The target is the molybdopterin synthase sulfur carrier subunit from the Terrabacteria group.

Target sequence: MVKVLLFAQFQEAAGRESVEIDAAGHPVSHVKSVLKENYGILELDDANVAVNEEYTNMSTELKDGDTVAFIPPVSGG

Starting nanobody, numbered sequentially: QVQLQESGGGLVQPGGSLRLSCAASGFTFSTSLMYWVRQAPEKGLEWVSTIDAKDGETYYKDSVKGRFTVSRDNAKNTLYLQMNSLKPEDAAQYYCAKYVIDPDDPYIIRESRGQGTQVTVSS

Computed backbone of the complex, before any changes:
Amino acid sequence: MVKVLLFAQFQEAAGRESVEIDAAGHPVSHVKSVLKENYGILELDDANVAVNEEYTNMSTELKDGDTVAFIPPVSGG
Amino acid sequence: QVQLQESGGGLVQPGGSLRLSCAASGFTFSTSLMYWVRQAPEKGLEWVSTIDAKDGETYYKDSVKGRFTVSRDNAKNTLYLQMNSLKPEDAAQYYCAKYVIDPDDPYIIRESRGQGTQVTVSS
């Protein structure tokens, strides 16, 4: 299982601060797509992502026990 | 009840092609993200490819990019995996899968798989 942390508007859209998903072996982009479909969080396309508290990219492969955080972007890129 | 049934596996020579099919029922297929995983003997499940529902975007494990193509036919409730340029390391039991929300906890998302279809690559 992978734990997914949701902040700000992402948390409000899902109705929860975190979810758990069977995503070991999958890229972060797969998790993003699942959350968009189940909770309708279209703004996830704009999110920064961290795995185990380190910023990374959507192609990062997840392992069992990982924690993924979707973080709303700051202005300016 | 989510039901997934894979077919189209078989024996091919290296460099050959197979097209896998997954017949789906028990859920709204057209709005569901679908994906393929595989399992070789004595190995864990390995993600292969995903197709999302809204944009039709596809994603591939690096080792299959350019050789495999995932697609779907929403009118037939069928997921496909076209596998070209097959290599011995592609030999595995292939499963189509979708995520389902745990019936007792809406914040747990689990994988539902079919029974799988065997792909064997040998000269």

All structures and outcomes here come from computed predictions, not from measurements.

## Trial 1: Y107S

Binder Tyr107, in CDR3, touches target Gly15, Arg16 and Val19 and hydrogen-bonds to the backbones of Gly15 and Glu20. What happens with a small serine?

Prediction: Y107S comes out ahead and becomes the incumbent, the design to beat. Ser107 keeps only the backbone pairing with Glu20, while binder Asp52 gains a hydrogen bond to target Ser33. The ring appears dispensable.

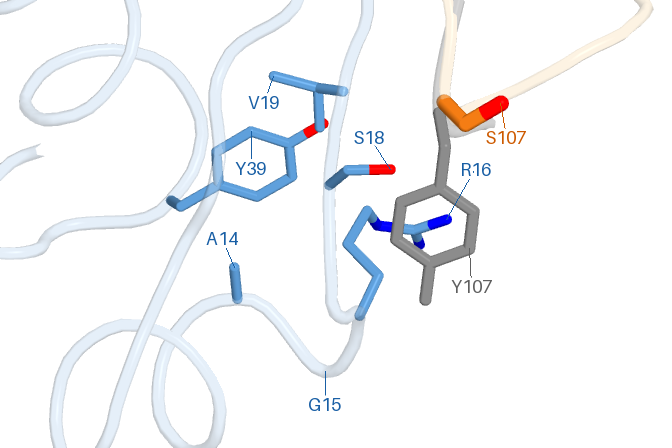
Y107S near target Gly15, Arg16 and Val19, with the old side chain gray, the new one orange and target residues blue. Here and below, any dashes link polar atoms that lie close in one sampled model; a bond that most other predictions lack is treated as absent in the text.

## Trial 2: S107L

Binder Ser107 meets target Glu20 backbone to backbone. How does hydrophobic leucine compare?

Prediction: Predicted affinity falls sharply, so serine stays. Leu107 keeps the pairing and touches target Arg16, while binder Pro106 switches its backbone hydrogen bond from target Tyr39 to Arg16. That rearrangement may be the cost.

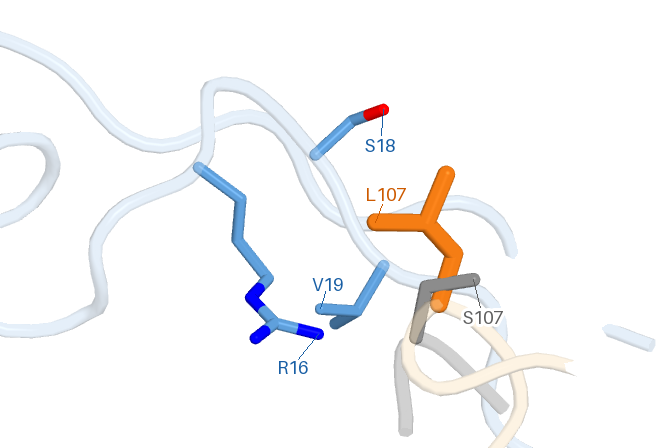
S107L beside target Arg16, Ser18 and Val19.

## Trial 3: L33Q

In CDR1, binder Leu33 rests against target His30 and Ser33. Does glutamine suit these polar neighbors?

Prediction: L33Q is a poorer predicted binder and is dropped. Gln33 hydrogen-bonds to target Ser33 and, through its backbone, Glu37, but binder Thr50 loses contact with His30. The bonds may not repay immobilizing a long, flexible side chain.

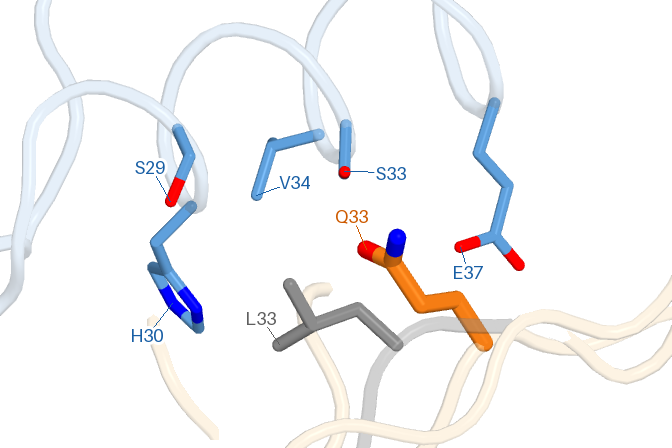
L33Q among target His30, Ser33 and Glu37.

## Trial 4: E111L

Binder Glu111, in CDR3, lies against target Asp22, another acid. What if leucine removes the binder's charge here?

Prediction: Predicted binding is reduced, and glutamate remains. Leu111 only grazes Asp22, and binder Asp52 loses its bond to target Ser33. Lost contact may outweigh any relief of repulsion.

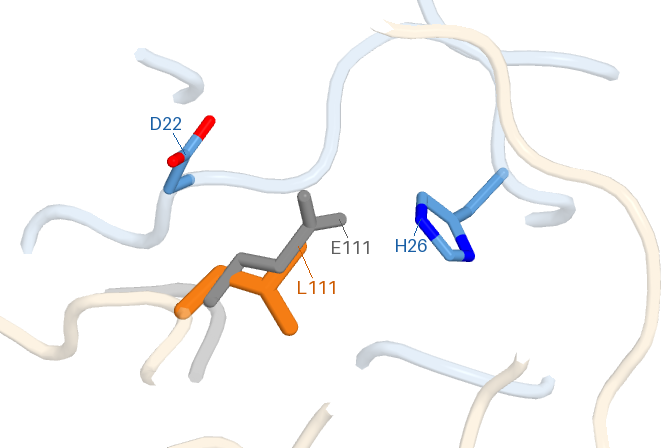
E111L beside target Asp22 and His26.

## Trial 5: T31N

Binder Thr31, in CDR1, scarcely reaches target Glu37. Does asparagine make a difference?

Prediction: Predicted binding is essentially unchanged, and the incumbent stands. Asn31 is similarly peripheral, probably too remote for its amide to matter.

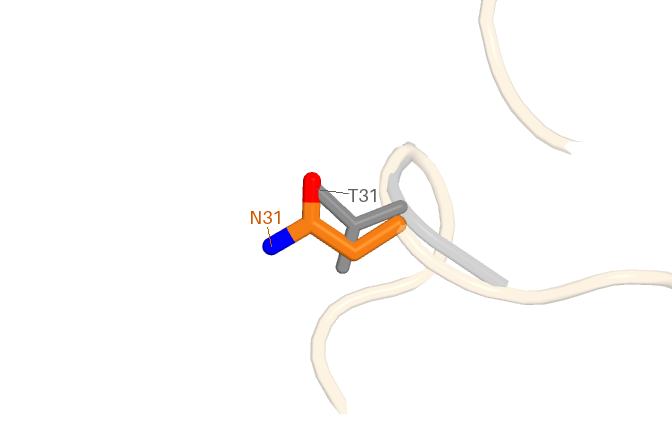
T31N with the old binder laid onto the new pose and no target residue close enough to draw.

## Trial 6: E111D

Aspartate keeps the charge of binder Glu111 on a shorter side chain. How does it fare against target Asp22?

Prediction: E111D comes out behind and is set aside. Asp111 places its negative charge close to Asp22. Glutamate's extra length may let it make contact while holding the charges apart.

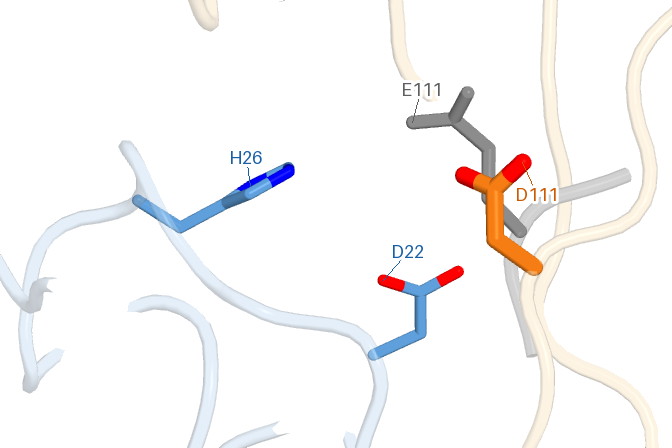
E111D beside target Asp22 and His26.

## Trial 7: Y99F

Binder Tyr99, in CDR3, contacts target Ile21, His30 and Val34 and hydrogen-bonds to His30. What follows when phenylalanine removes the hydroxyl?

Prediction: Predicted affinity holds about level, so tyrosine stays. Phe99 trades His30 for target Ala23 and His26, suggesting that the hydrogen bond is replaceable.

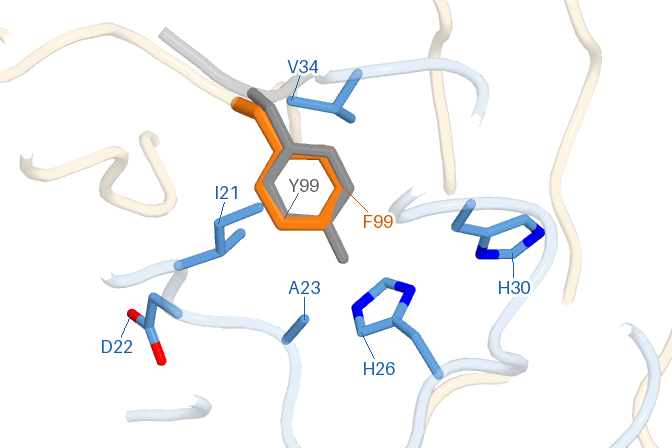
Y99F among target Ile21, Ala23, His26, His30 and Val34.

## Trial 8: I109E

Binder Ile109, in CDR3, pairs its backbone with target Glu20 and Asp22 and nestles against Ile21 and Val34. What does glutamate do here?

Prediction: Predicted affinity falls, and isoleucine is retained. Glu109 keeps the pairing and Ile21 contact and hydrogen-bonds to target Tyr39, but loses Val34. A charge probably suits this hydrophobic patch poorly.

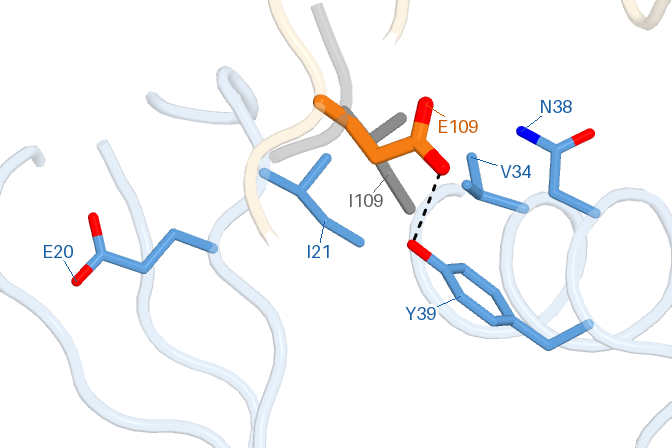
I109E among target Glu20, Ile21, Val34 and Tyr39.

## Trial 9: Y35L

Binder Tyr35, in CDR1, leans on target His26 and His30. Can leucine take its place?

Prediction: Y35L is a far poorer predicted binder and is discarded. Leu35 reaches only His30, which binder Thr50 no longer touches. A broad aromatic ring may fit these histidines better.

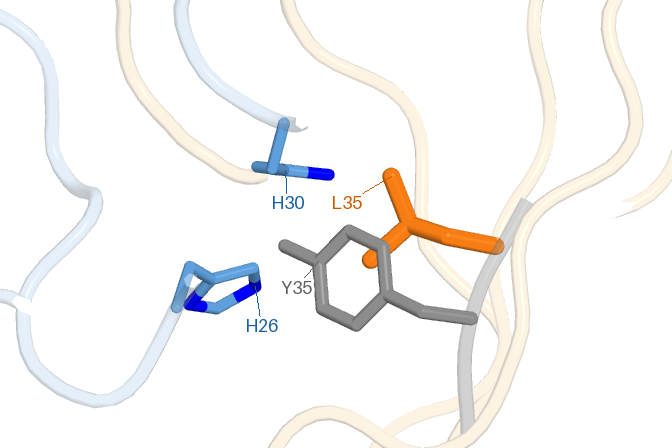
Y35L beside target His26 and His30.

## Trial 10: Y99V

Binder Tyr99 spans target Ile21, His30 and Val34. What about the much smaller valine?

Prediction: The variant roughly ties in the prediction, leaving the incumbent in place. Val99 touches only Val34, but binder Ile109 gains target Tyr39 and binder Glu111 hydrogen-bonds to target His26, possibly compensating.

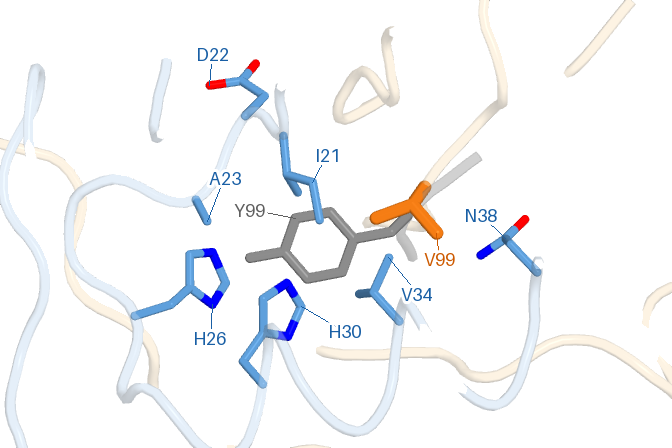
Y99V among target Ile21, His30 and Val34.

## Trial 11: E111Y

Binder Glu111 still touches target Asp22. How does an aromatic substitution, tyrosine, perform?

Prediction: Predicted binding is reduced, so glutamate stays. Tyr111 hardly meets Asp22, and binder Asp52 loses its bond to target Ser33. As with leucine, poorer local fit may be responsible.

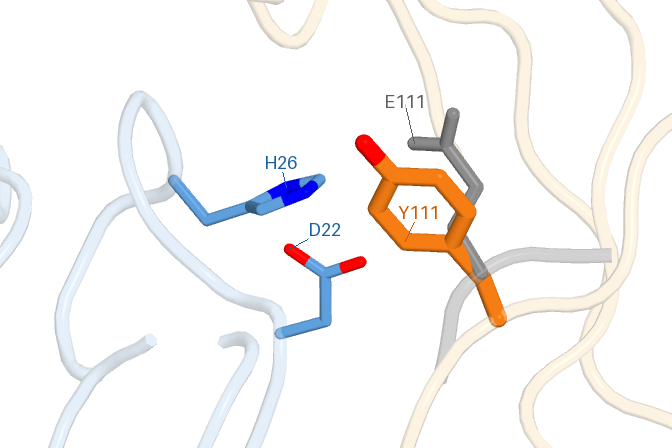
E111Y beside target Asp22 and His26.

## Trial 12: Y99L

Leucine offers binder position 99 a size between valine and tyrosine. What happens where the ring meets target Ile21, His30 and Val34?

Prediction: Y99L comes out behind and is not kept. Leu99 exchanges Ile21 for target Asp22, and binder Thr50 loses His30. Valine tolerates those same losses, so the contacts do not explain the decline.

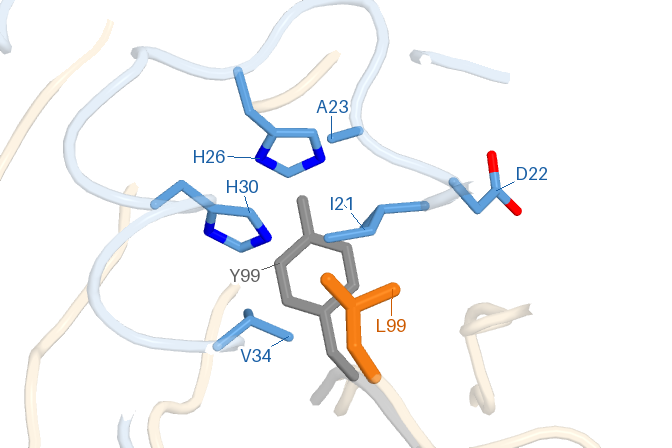
Y99L among target Ile21, Asp22, His30 and Val34.

## Trial 13: D52Y

Binder Asp52, in CDR2, hydrogen-bonds to Ser33 on a target helix. What does tyrosine bring?

Prediction: Predicted affinity falls, and aspartate remains. Tyr52 also hydrogen-bonds to Ser33 and presses against it, so the contacts offer no clear cause. Added bulk or lost charge may matter.

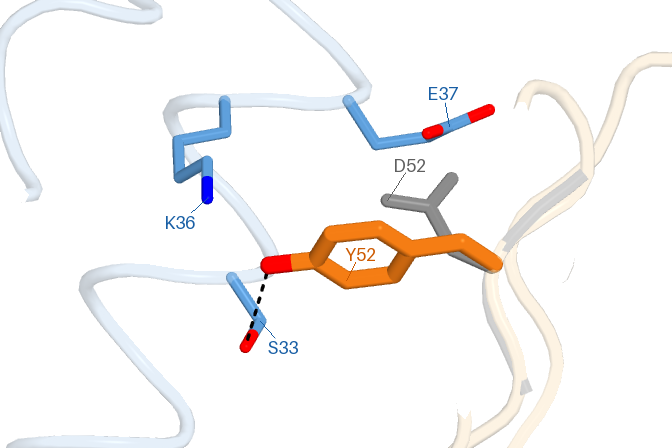
D52Y near target Ser33, Lys36 and Glu37, with the old binder laid onto the new pose.

## Trial 14: Y99P

Proline constrains the backbone and cannot reproduce the hydrogen bond from binder Tyr99 to target His30. How does it compare?

Prediction: Predicted binding is improved, and Y99P joins Y107S in the incumbent. Pro99 touches only target Val34, while binder Ile109 gains target Asn38 and Tyr39 and binder Ser107 hydrogen-bonds to target Arg16. Valine makes the same direct contact without benefit, so proline may act by shaping CDR3.

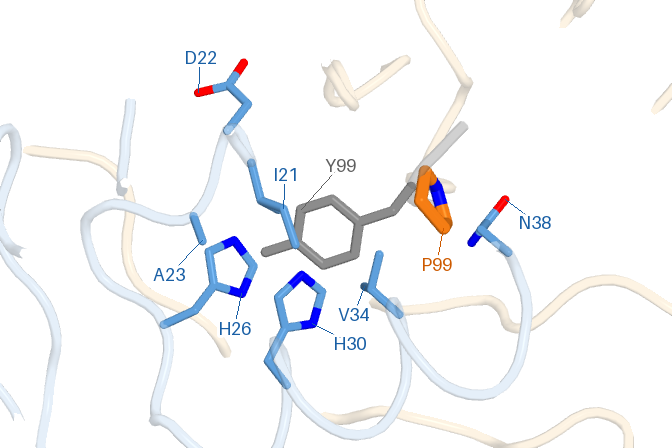
Y99P among target Ile21, His30, Val34 and Asn38.

## Trial 15: T31R

Binder Thr31 only brushes target Glu37. Does a long, positively charged arginine change things?

Prediction: Predicted affinity stays about the same, and threonine is kept. Arg31 also makes little contact with Glu37, apparently forming no useful salt bridge.

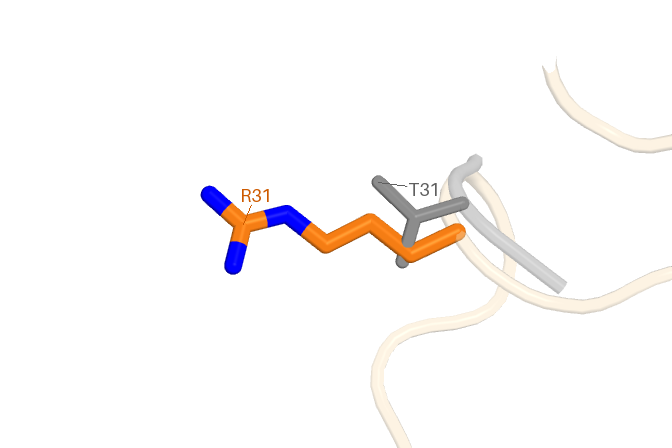
T31R, with no target residue close enough to draw.

## Trial 16: L33N

In this incumbent, binder Leu33 touches target Ser33 and Glu37, and its backbone hydrogen-bonds to Glu37. How does asparagine, a shorter amide than glutamine, fare?

Prediction: Predicted affinity rises, and L33N enters the incumbent. Asn33 keeps the Glu37 interactions but leaves Ser33. Binder framework residue Trp47 gains backbone pairing with target Gly25, while binder Tyr35 loses target His26. A compact polar residue may let the surfaces settle differently.

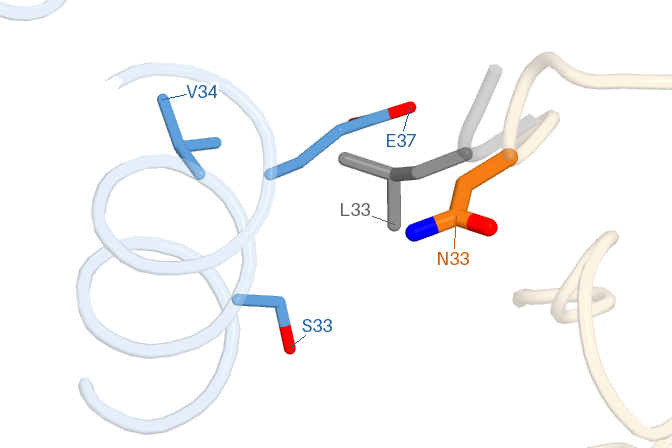
L33N beside target Ser33, Val34 and Glu37.

## Trial 17: S107W

Binder Ser107 pairs with the backbone of target Glu20. What happens with bulky tryptophan?

Prediction: Predicted binding is about unchanged, so serine stays. Trp107 keeps the pairing and adds target Arg16, Val19 and Tyr39, while binder Ile101 loses target Asn38. These changes may cancel, and size alone cannot explain this position's preferences.

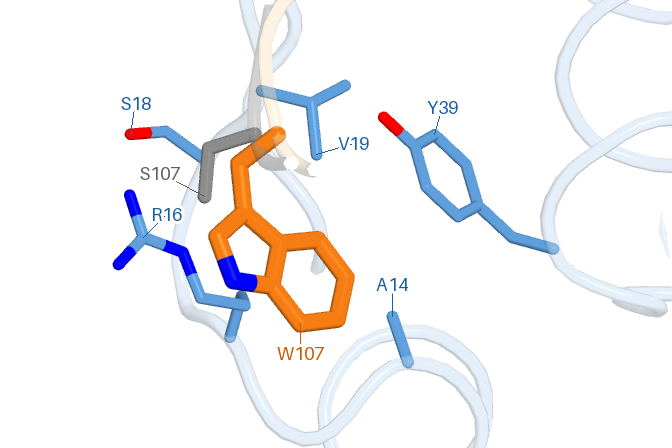
S107W near target Arg16, Val19 and Tyr39.

## What the predictions favor

The best design carries Y107S, Y99P and L33N. It is a far better predicted binder than the start, and its interface is modelled with moderate confidence.

Final sequence: QVQLQESGGGLVQPGGSLRLSCAASGFTFSTSNMYWVRQAPEKGLEWVSTIDAKDGETYYKDSVKGRFTVSRDNAKNTLYLQMNSLKPEDAAQYYCAKPVIDPDDPSIIRESRGQGTQVTVSS

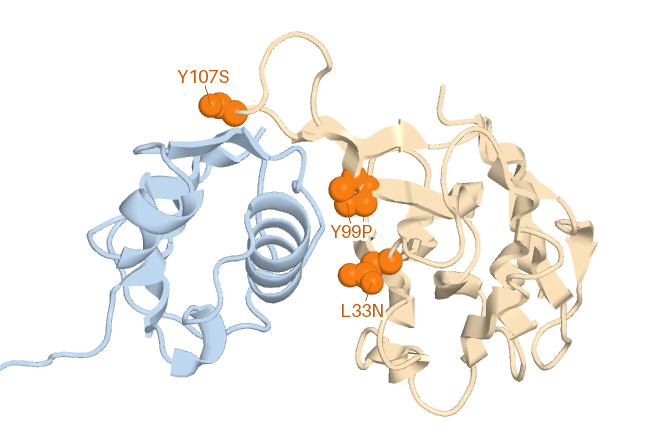
The final complex, with the target pale blue, the binder pale orange and side chains that differ from the start as orange spheres.

The predictions favor a CDR3 that pairs its backbone with target Glu20 and Asp22 through binder positions 107 and 109. Hydrophobic Ile109 covers target Ile21, Val34, Asn38 and Tyr39 and is preferred to an acid. At 107, serine suffices and tryptophan is tolerated, while tyrosine is poorer and leucine much poorer. Proline is preferred at 99, where leucine is best avoided. Binder Glu111, against target Asp22 and His26, outperforms aspartate, leucine and tyrosine.

Around the target's helix, the predictions favor binder Asn33 against target Glu37, aromatic binder Tyr35 against target His30, and aspartate over tyrosine at binder position 52. Glutamine at 33 and especially leucine at 35 are disfavored, while binder position 31 seems to matter little. Binder Trp47, Ile101 and Pro106 also contact the target, though their preferences are untested.